The target is a GNAT family N-acetyltransferase from Hamadaea: MIEIRRTTLDDWQTWKALRLNALRLAPTAYGETYANAAGADDHYWHRWWLERGDDAVRSIGYLDGVPAGQIACAEVPEFTEPLILAMWVEEDMRGTGIAGALVTDTLDWARAKGFPRIRLGVTEGNETARKLYLRHGFTSLGEFEPLHSHPDLRIEWMARDL

The starting design is a 66-residue minibinder: MTLSKEELEKIAKKIAEIFKKEGFEVEYYEFQEVYVKKGRLIAIIIYVDGDKIVLRVFPRTKEGLM

Modelled complex:
């Protein structure tokens, strides 16, 4: 059974564990490095929930009660669209529908907030992630920029209408 | 001379009050953390770590979150 839960501060250790796995196992998918995150203290991790208001959502997906993946979405000053972040599914949990359920939950959050569009960045060459987002109605904006963690790689910006 | 934890906490609160007077939002949490925000641009964590007061700045930009 797949369950998507929007997190509170009480979930911070589960979130941290999933995030560290993502950064270690797929370092070119993210702007943050494993080294930075693994060396961070509890205050760094708590900050994901200590931002006031409802300008962000952070969700964990469970398969039969086991944490299987995560996704976040947040408003940022650079864009009018909220930005999907931190998308990850544990390697042994892939092909179960968790990834799609996480994306759908985030689209539902953004729609309920009244946003007309939602944005994400995908590293060039990550065809698995790109195909997932295409299946969920995202299309390329034709905009690219260097990935901060690996500047010889580029992020492709994608968006979808809500 | 070493300031006590209580003395450092009083100083940390005064620092937070300065941010509040400058128009920042100030929140207190059960982990003895003070969070200071100015709109959507930055968040600042103020806490006591041993004999130090620590301020950590978290930009709320796409780079700061990605």
């Amino acid at each position: 059974m797949i369950e998507i839960r929007r997190t509170t501060l009480d979930d911070w250790q589960t979130w941290k564990a999933l995030r560290l796995n993502a950064l270690r196992l797929a370092p070119t998918a993210y702007g943050e490095t494993y080294a930075n995150a693994a060396g961070a203290d509890d205050h760094y991790w708590h900050r994901w929930w200590l931002e006031r208001g409802d300008d962000a959502v952070r969700s964990i997906g469970y398969l039969d009660g086991v944490p299987a993946g995560q996704i976040a979405c947040a408003e940022v000053p650079e864009f009018t669209e909220p930005l999907i972040l931190a998308m990850w599914v544990e390697e042994d949990m892939r092909g179960t529908g968790i990834a799609g359920a996480l994306v759908t939950d985030t689209l539902d959050w953004a729609r309920a907030k009244g946003f007309p569009r939602i944005r994400l960045g995908v590293t060039e060459g990550n065809e698995t992630a790109r195909k997932l987002y295409l299946r969920h109605g995202f299309t390329s904006l034709g905009e690219f920029e260097p990935l901060h963690s690996h500047p010889d790689l580029r992020i492709e910006w994608m968006a979808r209408d809500l | 001379m070493t300031l006590s934890k209580e003395e450092l906490e009083k100083i940390a609160k005064k620092i937070a009050e300065i941010f509040k007077k400058e128009g920042f939002e100030v929140e207190y949490y059960e982990f003895q953390e003070v969070y200071v925000k100015k709109g959507r641009l930055i968040a600042i964590i103020i806490y006591v770590d041993g004999d130090k007061i620590v301020l950590r700045v978290f930009p709320r930009t796409k780079e700061g979150l990605m």

The site combines a helical patch (L9, H43, Y44, R47, L50, E51) with nearby acidic residues D41 and D55, a loop carrying P77, E78 and F79, and strand residues L83, L85, E145 and W157. None of these binders has been made or tested; all structures and binding effects are computed.

Each trial changes the parent, meaning the best design so far, and is compared with it. Changed residues belong to the binder, and their contact partners to the target.

Could E33K weaken the interaction? E33, on strand 2, rests against H43 and hydrogen-bonds to it. Unlikely; predicted binding stays similar, and the parent stands. Lysine still lies against H43 but bonds to H46 instead, so one polar contact may simply replace another.

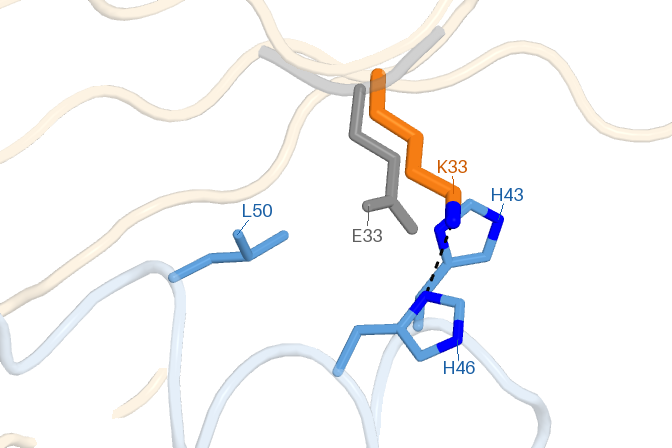
E33K beside target H43, H46 and L50, with the old side chain gray, the new one orange and target residues blue. Only one of the repeated predictions is pictured each time, with dashes for its possible hydrogen bonds; some don't hold up in repeat predictions, and the text doesn't count them.

Does Y29F with K37P leave binding unchanged? Y29, on strand 1, lies against L50 and hydrogen-bonds to its backbone, while K37, on strand 2, grazes E51. No, predicted binding goes down, and the pair is dropped. No reliable placement emerges to explain this. Proline lacks a backbone NH and may disrupt the strand, but its effect cannot be separated from that of Y29F.

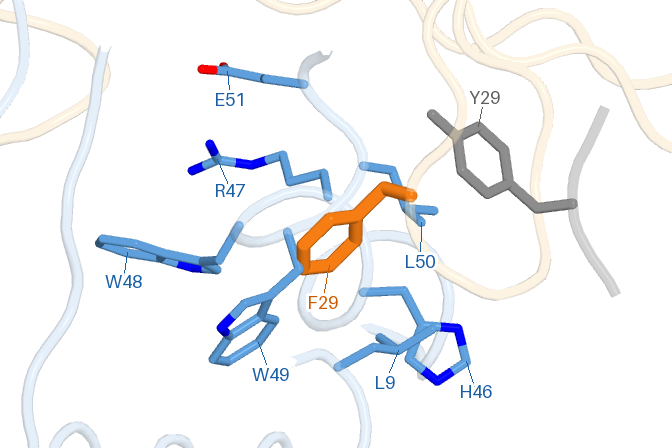
Y29F, overlaid on the parent's pose, near target residues including L9, H46 and L50.

Do the loop changes T61S and M66I make a better binder? T61 touches E78, and M66 nestles against L83, L85 and W157 while its backbone bonds to G31 and E32. No, the variant is predicted to be poorer and is set aside. Its position on the target is uncertain, though branched isoleucine might fit less easily than flexible methionine.

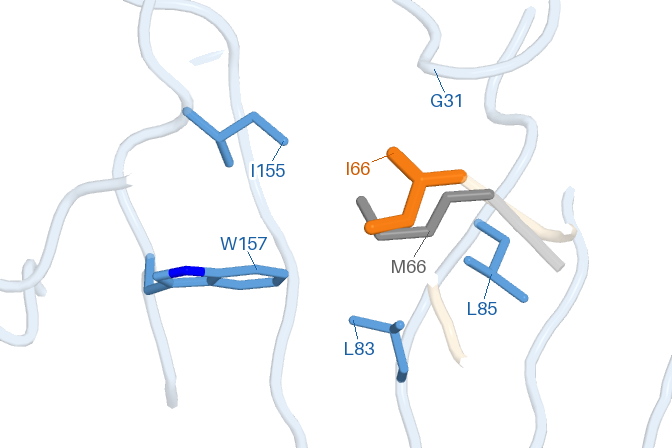
M66I near target G31, L83, L85, I155 and W157.

Do Y29K and K37V make a weaker binder? Again, Y29 touches and hydrogen-bonds to L50, and K37 just reaches E51. Not weaker; far stronger, in the prediction, and this becomes the parent. K29 keeps contact with L50, and V37 has no lasting partner. Binder Q32 now meets L9 and L50, and binder V36 meets L50, while binder F31 leaves L9 and binder E33 leaves H43. Fuller burial of L50 and valine's preference for strands may both contribute.

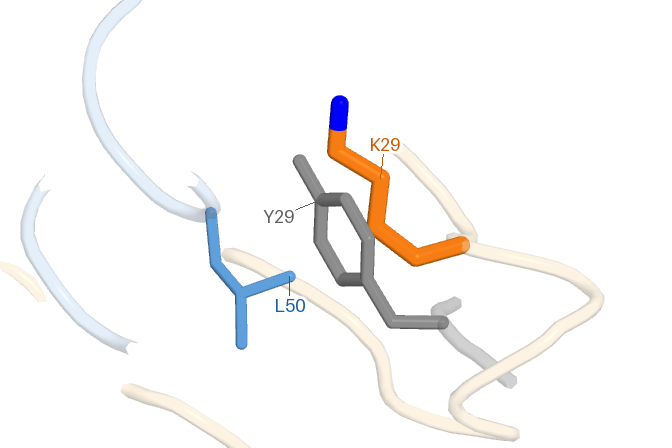
Y29K beside target L50.

Where does R56S stand relative to the parent? R56, on strand 4, forms a salt bridge with D41. The two are predicted to be level, so arginine stays. Serine makes no consistent contact, which suggests that the bridge adds little overall.

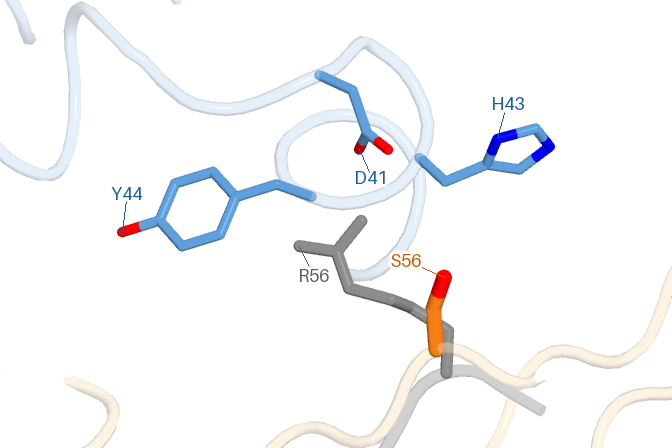
R56S near target D41, H43 and Y44.

Is binding diminished by G39K? This loop glycine has no regular target partner. No, predicted binding is about the same, and the parent is kept. Lysine finds no partner either, and a new hydrogen bond from binder K38 to the E51 backbone brings no evident benefit.

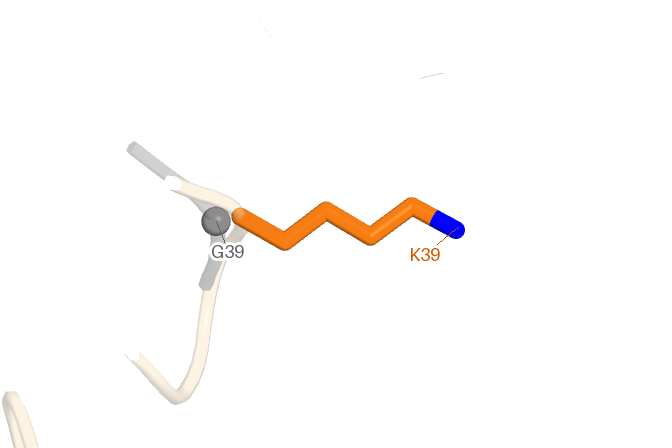
G39K, with no target residue close enough to draw.

Could R56Q weaken the interaction? It replaces the same arginine that pairs with D41. Unlikely; it is predicted to strengthen it, and Q56 is carried forward. Glutamine hydrogen-bonds to D41. It may reach where serine cannot, while costing less to hold in place than long, charged arginine.

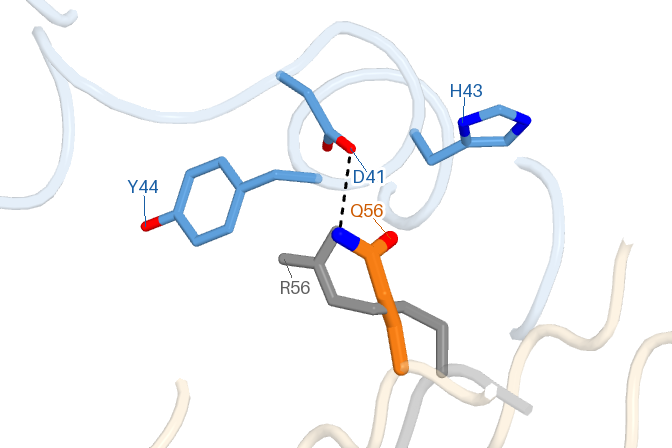
R56Q beside target D41, H43 and Y44.

Does V36W with L65Y leave binding unchanged? V36, on strand 2, sits against L50 and E51, and loop residue L65 against L85. No, predicted binding falls sharply, and neither change is kept. Both rings retain these partners, and Y65 adds A74 and V76. However, binder A43 loses E51 and binder R60 loses its backbone bond to R52, so the added bulk may displace neighbors.

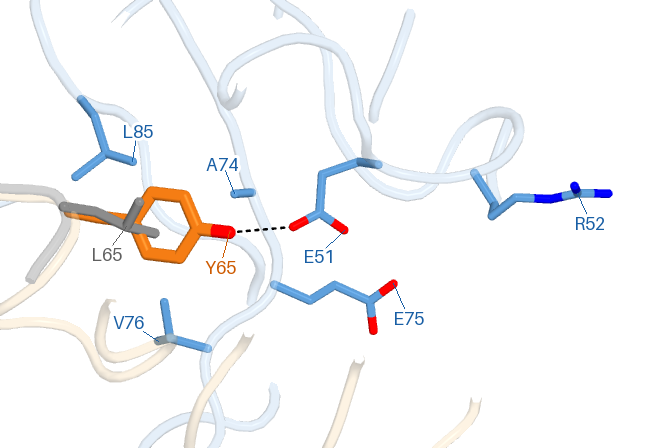
L65Y among target residues including A74, V76 and L85.

Do Y47A and F58M make a better binder? Y47, on strand 3, lies against H43 and hydrogen-bonds to D41, while F58, on strand 4, contacts Y44 and R47. No, this binder is predicted to be much poorer and is discarded. Alanine hardly reaches H43, methionine keeps only R47, and binder Q56 loses D41. Removing both rings probably leaves the helix poorly covered.

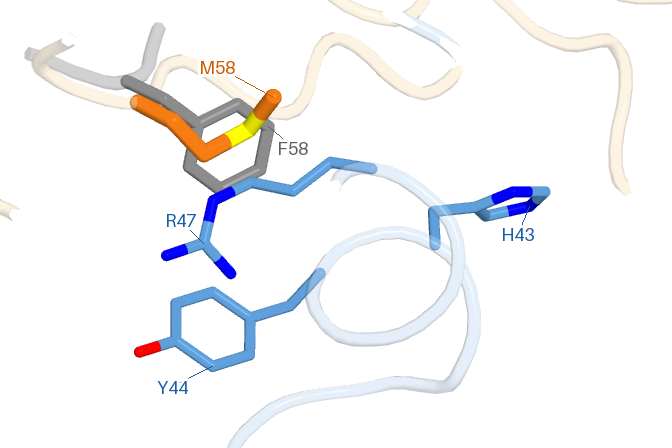
F58M near target H43, Y44 and R47.

Do K29Q and Q56H make a weaker binder? K29 touches L50, and Q56 hydrogen-bonds to D41. Yes, a weaker one is predicted, so the parent remains. Q29 still touches L50, but H56 rests on Y44 instead of bonding to D41. That lost bond is a plausible cause, though the two changes are not tested apart.

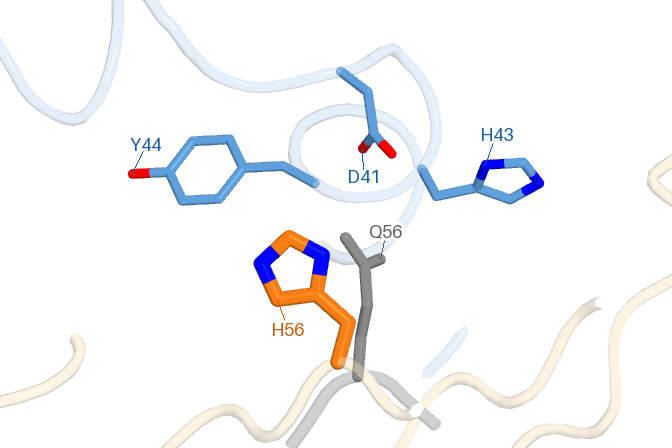
Q56H near target D41, H43 and Y44.

Where does T61H with M66F stand? T61 touches E78, and M66 contacts L83 and W157, with backbone bonds to G31 and E32. It is predicted to fall behind the parent and is dropped. H61 moves to P77. F66 meets Y30, G121, L147 and I155, but gives up L83, W157 and the E32 bond. These new contacts may not repay the loss of the original seat.

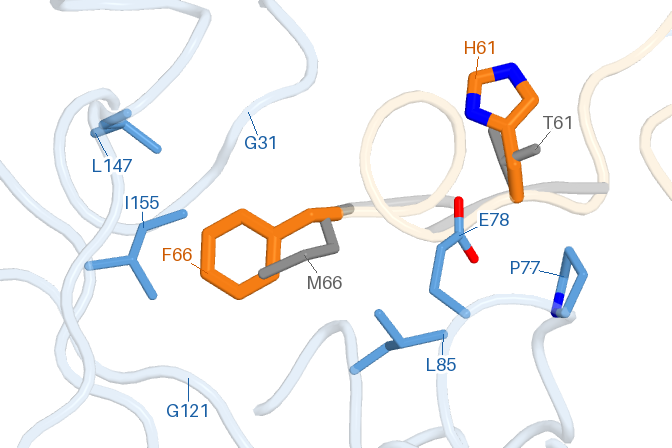
M66F and T61H with target residues including G31, P77, E78, L147 and I155.

Is binding diminished by A43Q with E63F? A43, on strand 3, sits against E51, and loop residue E63 lies near the similarly charged E145. Yes, predicted binding is greatly diminished, and the parent stays. Q43 keeps E51 and bonds to the R47 backbone, while F63 rests on H148. These favorable-looking contacts do not explain the drop, although binder R60 does lose its backbone bond to R52.

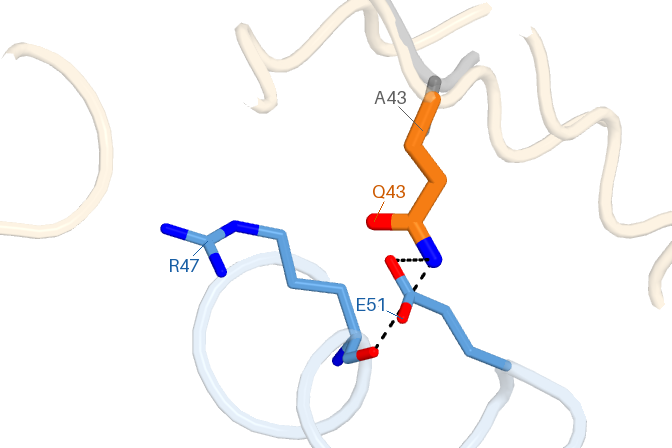
A43Q beside target R47 and E51.

Could F58I with K62R weaken the interaction? F58 contacts Y44 and R47. Loop residue K62 lies against E78, F79 and W157, with a backbone bond to E78 and a salt bridge to E145. Yes, it likely does in the model, and the pair is rejected. R62 preserves all of lysine's contacts, but I58 loses Y44, and binder Q56 and R60 lose their bonds to D41 and R52. As with methionine, the missing ring at 58 is a suspect.

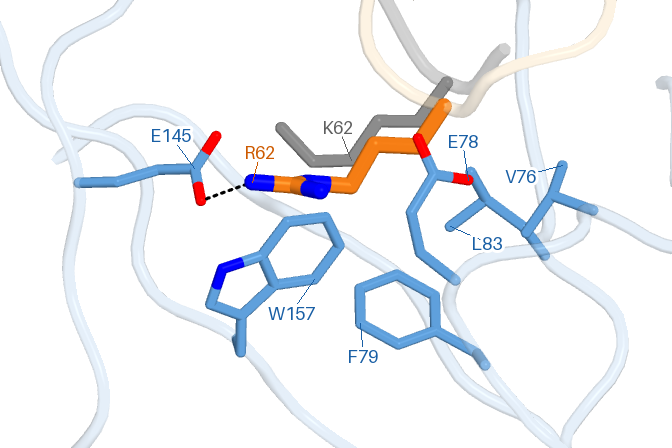
K62R among target residues including E78, F79, E145 and W157.

Does R40E with E63A leave binding unchanged? Loop residue R40 touches P77, and E63 is close to E145. No, predicted binding drops steeply, and the parent is retained. No dependable pose emerges, but swapping a positive charge for a negative one near the acidic target loop could be costly.

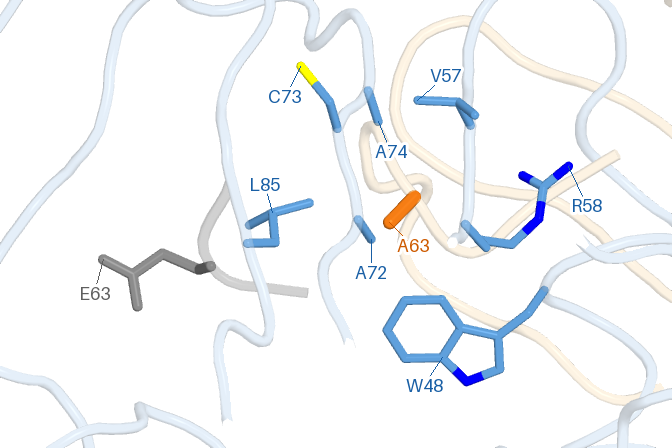
E63A, overlaid on the parent's pose, with target residues including W48, A74 and L85.

Does L41K make a better binder? L41, in a loop, rests against P77. No, the two are predicted to be on par, and leucine stays. Lysine only brushes P77, while binder R60 gains contact with E51, perhaps offsetting a small loss.

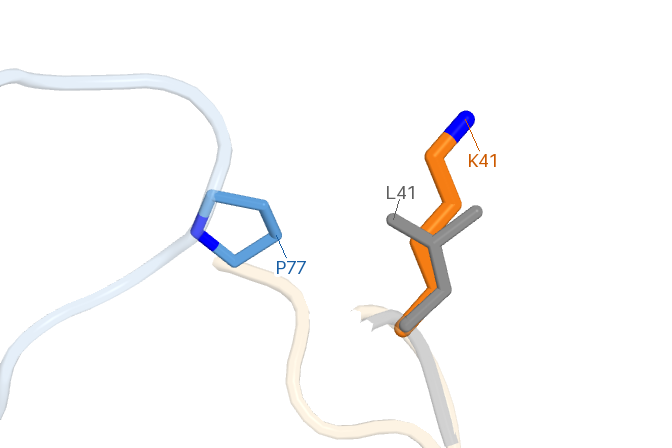
L41K beside target P77.

Do Y47W and L65Y make a weaker binder? Y47 contacts H43 and bonds to D41, and L65 touches L85. Not weaker, just about equivalent in the prediction, so neither is adopted. W47 keeps H43, but both it and binder Q56 lack bonds to D41. Y65 touches W48 and L85, bonds to E51 and, through its backbone, to R19. Gains may balance losses. Since tyrosine can be accommodated here, V36W becomes the likelier culprit in the earlier L65Y trial.

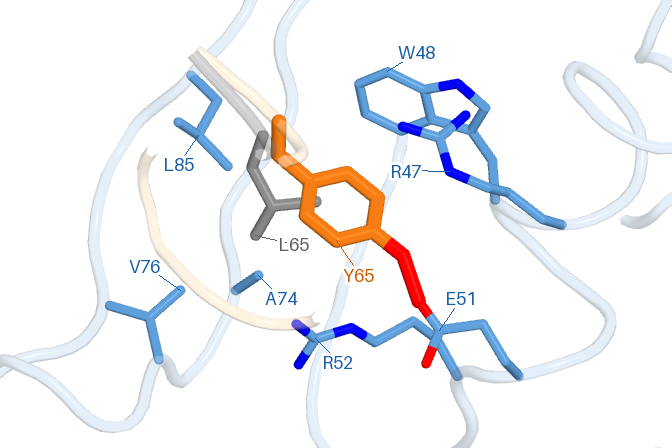
L65Y among target residues including W48, E51 and L85.

Where does I45L with V48L stand? Both are on strand 3, where I45 touches R47 and V48 has no stable target contact. It is predicted to come out ahead and becomes the parent. L45 lies against H43 and L50, perhaps fitting the helix more snugly. L48 still has no partner, but could help by supporting the binder's fold.

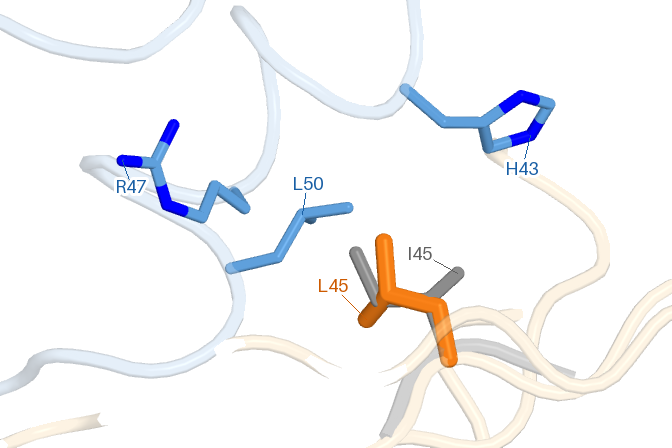
I45L beside target H43, R47 and L50.

Is binding diminished by L41E with R60F? L41 touches P77. Loop residue R60 forms salt bridges with E51 and D55, and a backbone bond to R52 despite their like charges. Yes, predicted binding is much diminished, and the pair is dropped. E41 still meets P77 and F60 lies against E51 and R52, but both bridges vanish and binder R40 leaves P77. Removing a positive charge while adding a negative one probably suits this acidic surface badly.

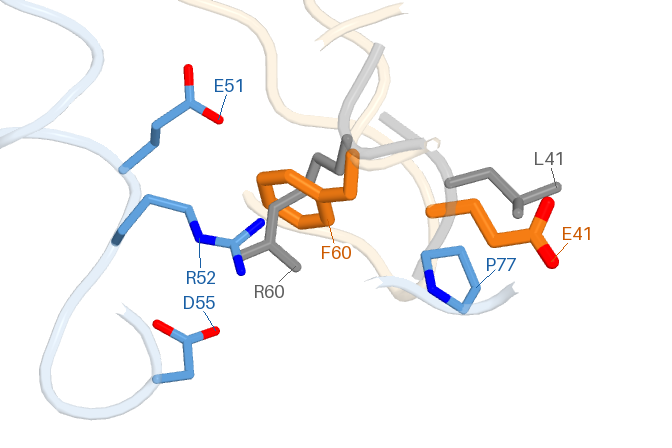
R60F and L41E near target E51, R52, D55 and P77.

Could R40N with R60K weaken the interaction? R40 touches P77 and bonds to its backbone, while R60 bridges E51 and D55 and has a backbone bond to R52. Yes, weaker binding is predicted, and the parent stands. N40 scarcely reaches P77, and K60 keeps the E51 bridge but neither link to D55 or R52. Arginine's reach and broad charged tip may matter at either position.

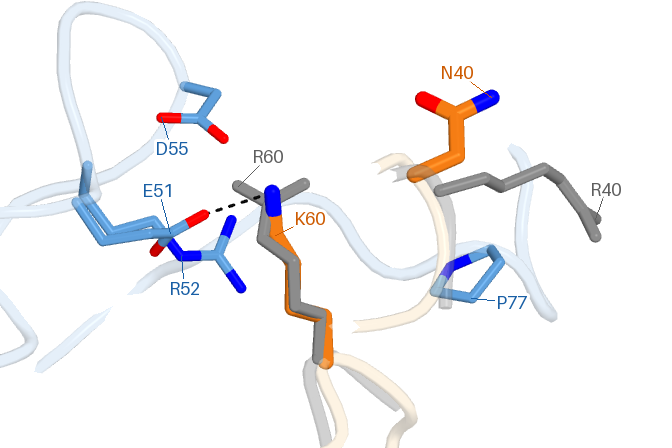
R60K and R40N near target E51, R52, D55 and P77.

The best design carries Y29K, K37V, I45L, V48L and R56Q. It has a confidently modelled interface and is predicted to bind far better than the start: MTLSKEELEKIAKKIAEIFKKEGFEVEYKEFQEVYVVKGRLIAILIYLDGDKIVLQVFPRTKEGLM

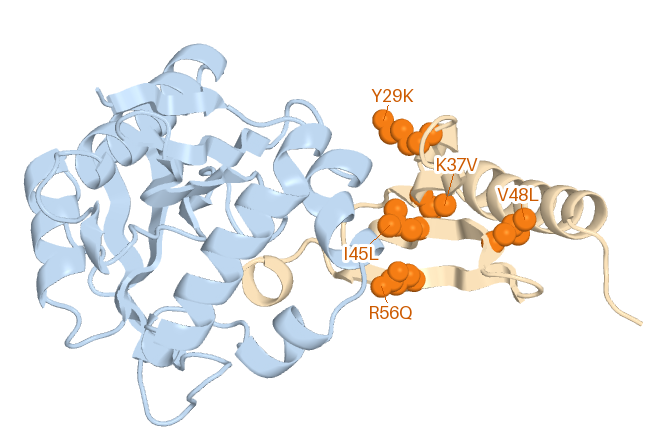
The final complex, with the target pale blue, the binder pale orange and side chains that differ from the start as orange spheres.

The predictions favor a binder that covers target L50 closely, here with K29, Q32, V36 and L45. Along the same helix they favor aromatic rings at binder 47 and 58, against target H43, Y44 and R47, and glutamine at 56 to bond with target D41. In the binder's loops, they favor R40 against target P77, R60 bridging target E51 and D55, a positive side chain at 62 for target E145, and flexible M66 against target L83 and W157.

They disfavor added bulk at binder 36 and 43, proline at 37, loss of the two rings, and new negative charge at 40 or 41. These warnings come from paired changes, so individual blame remains uncertain. Lysine at 33, 39 or 41 makes little predicted difference, and extra contacts alone are a poor guide to improvement.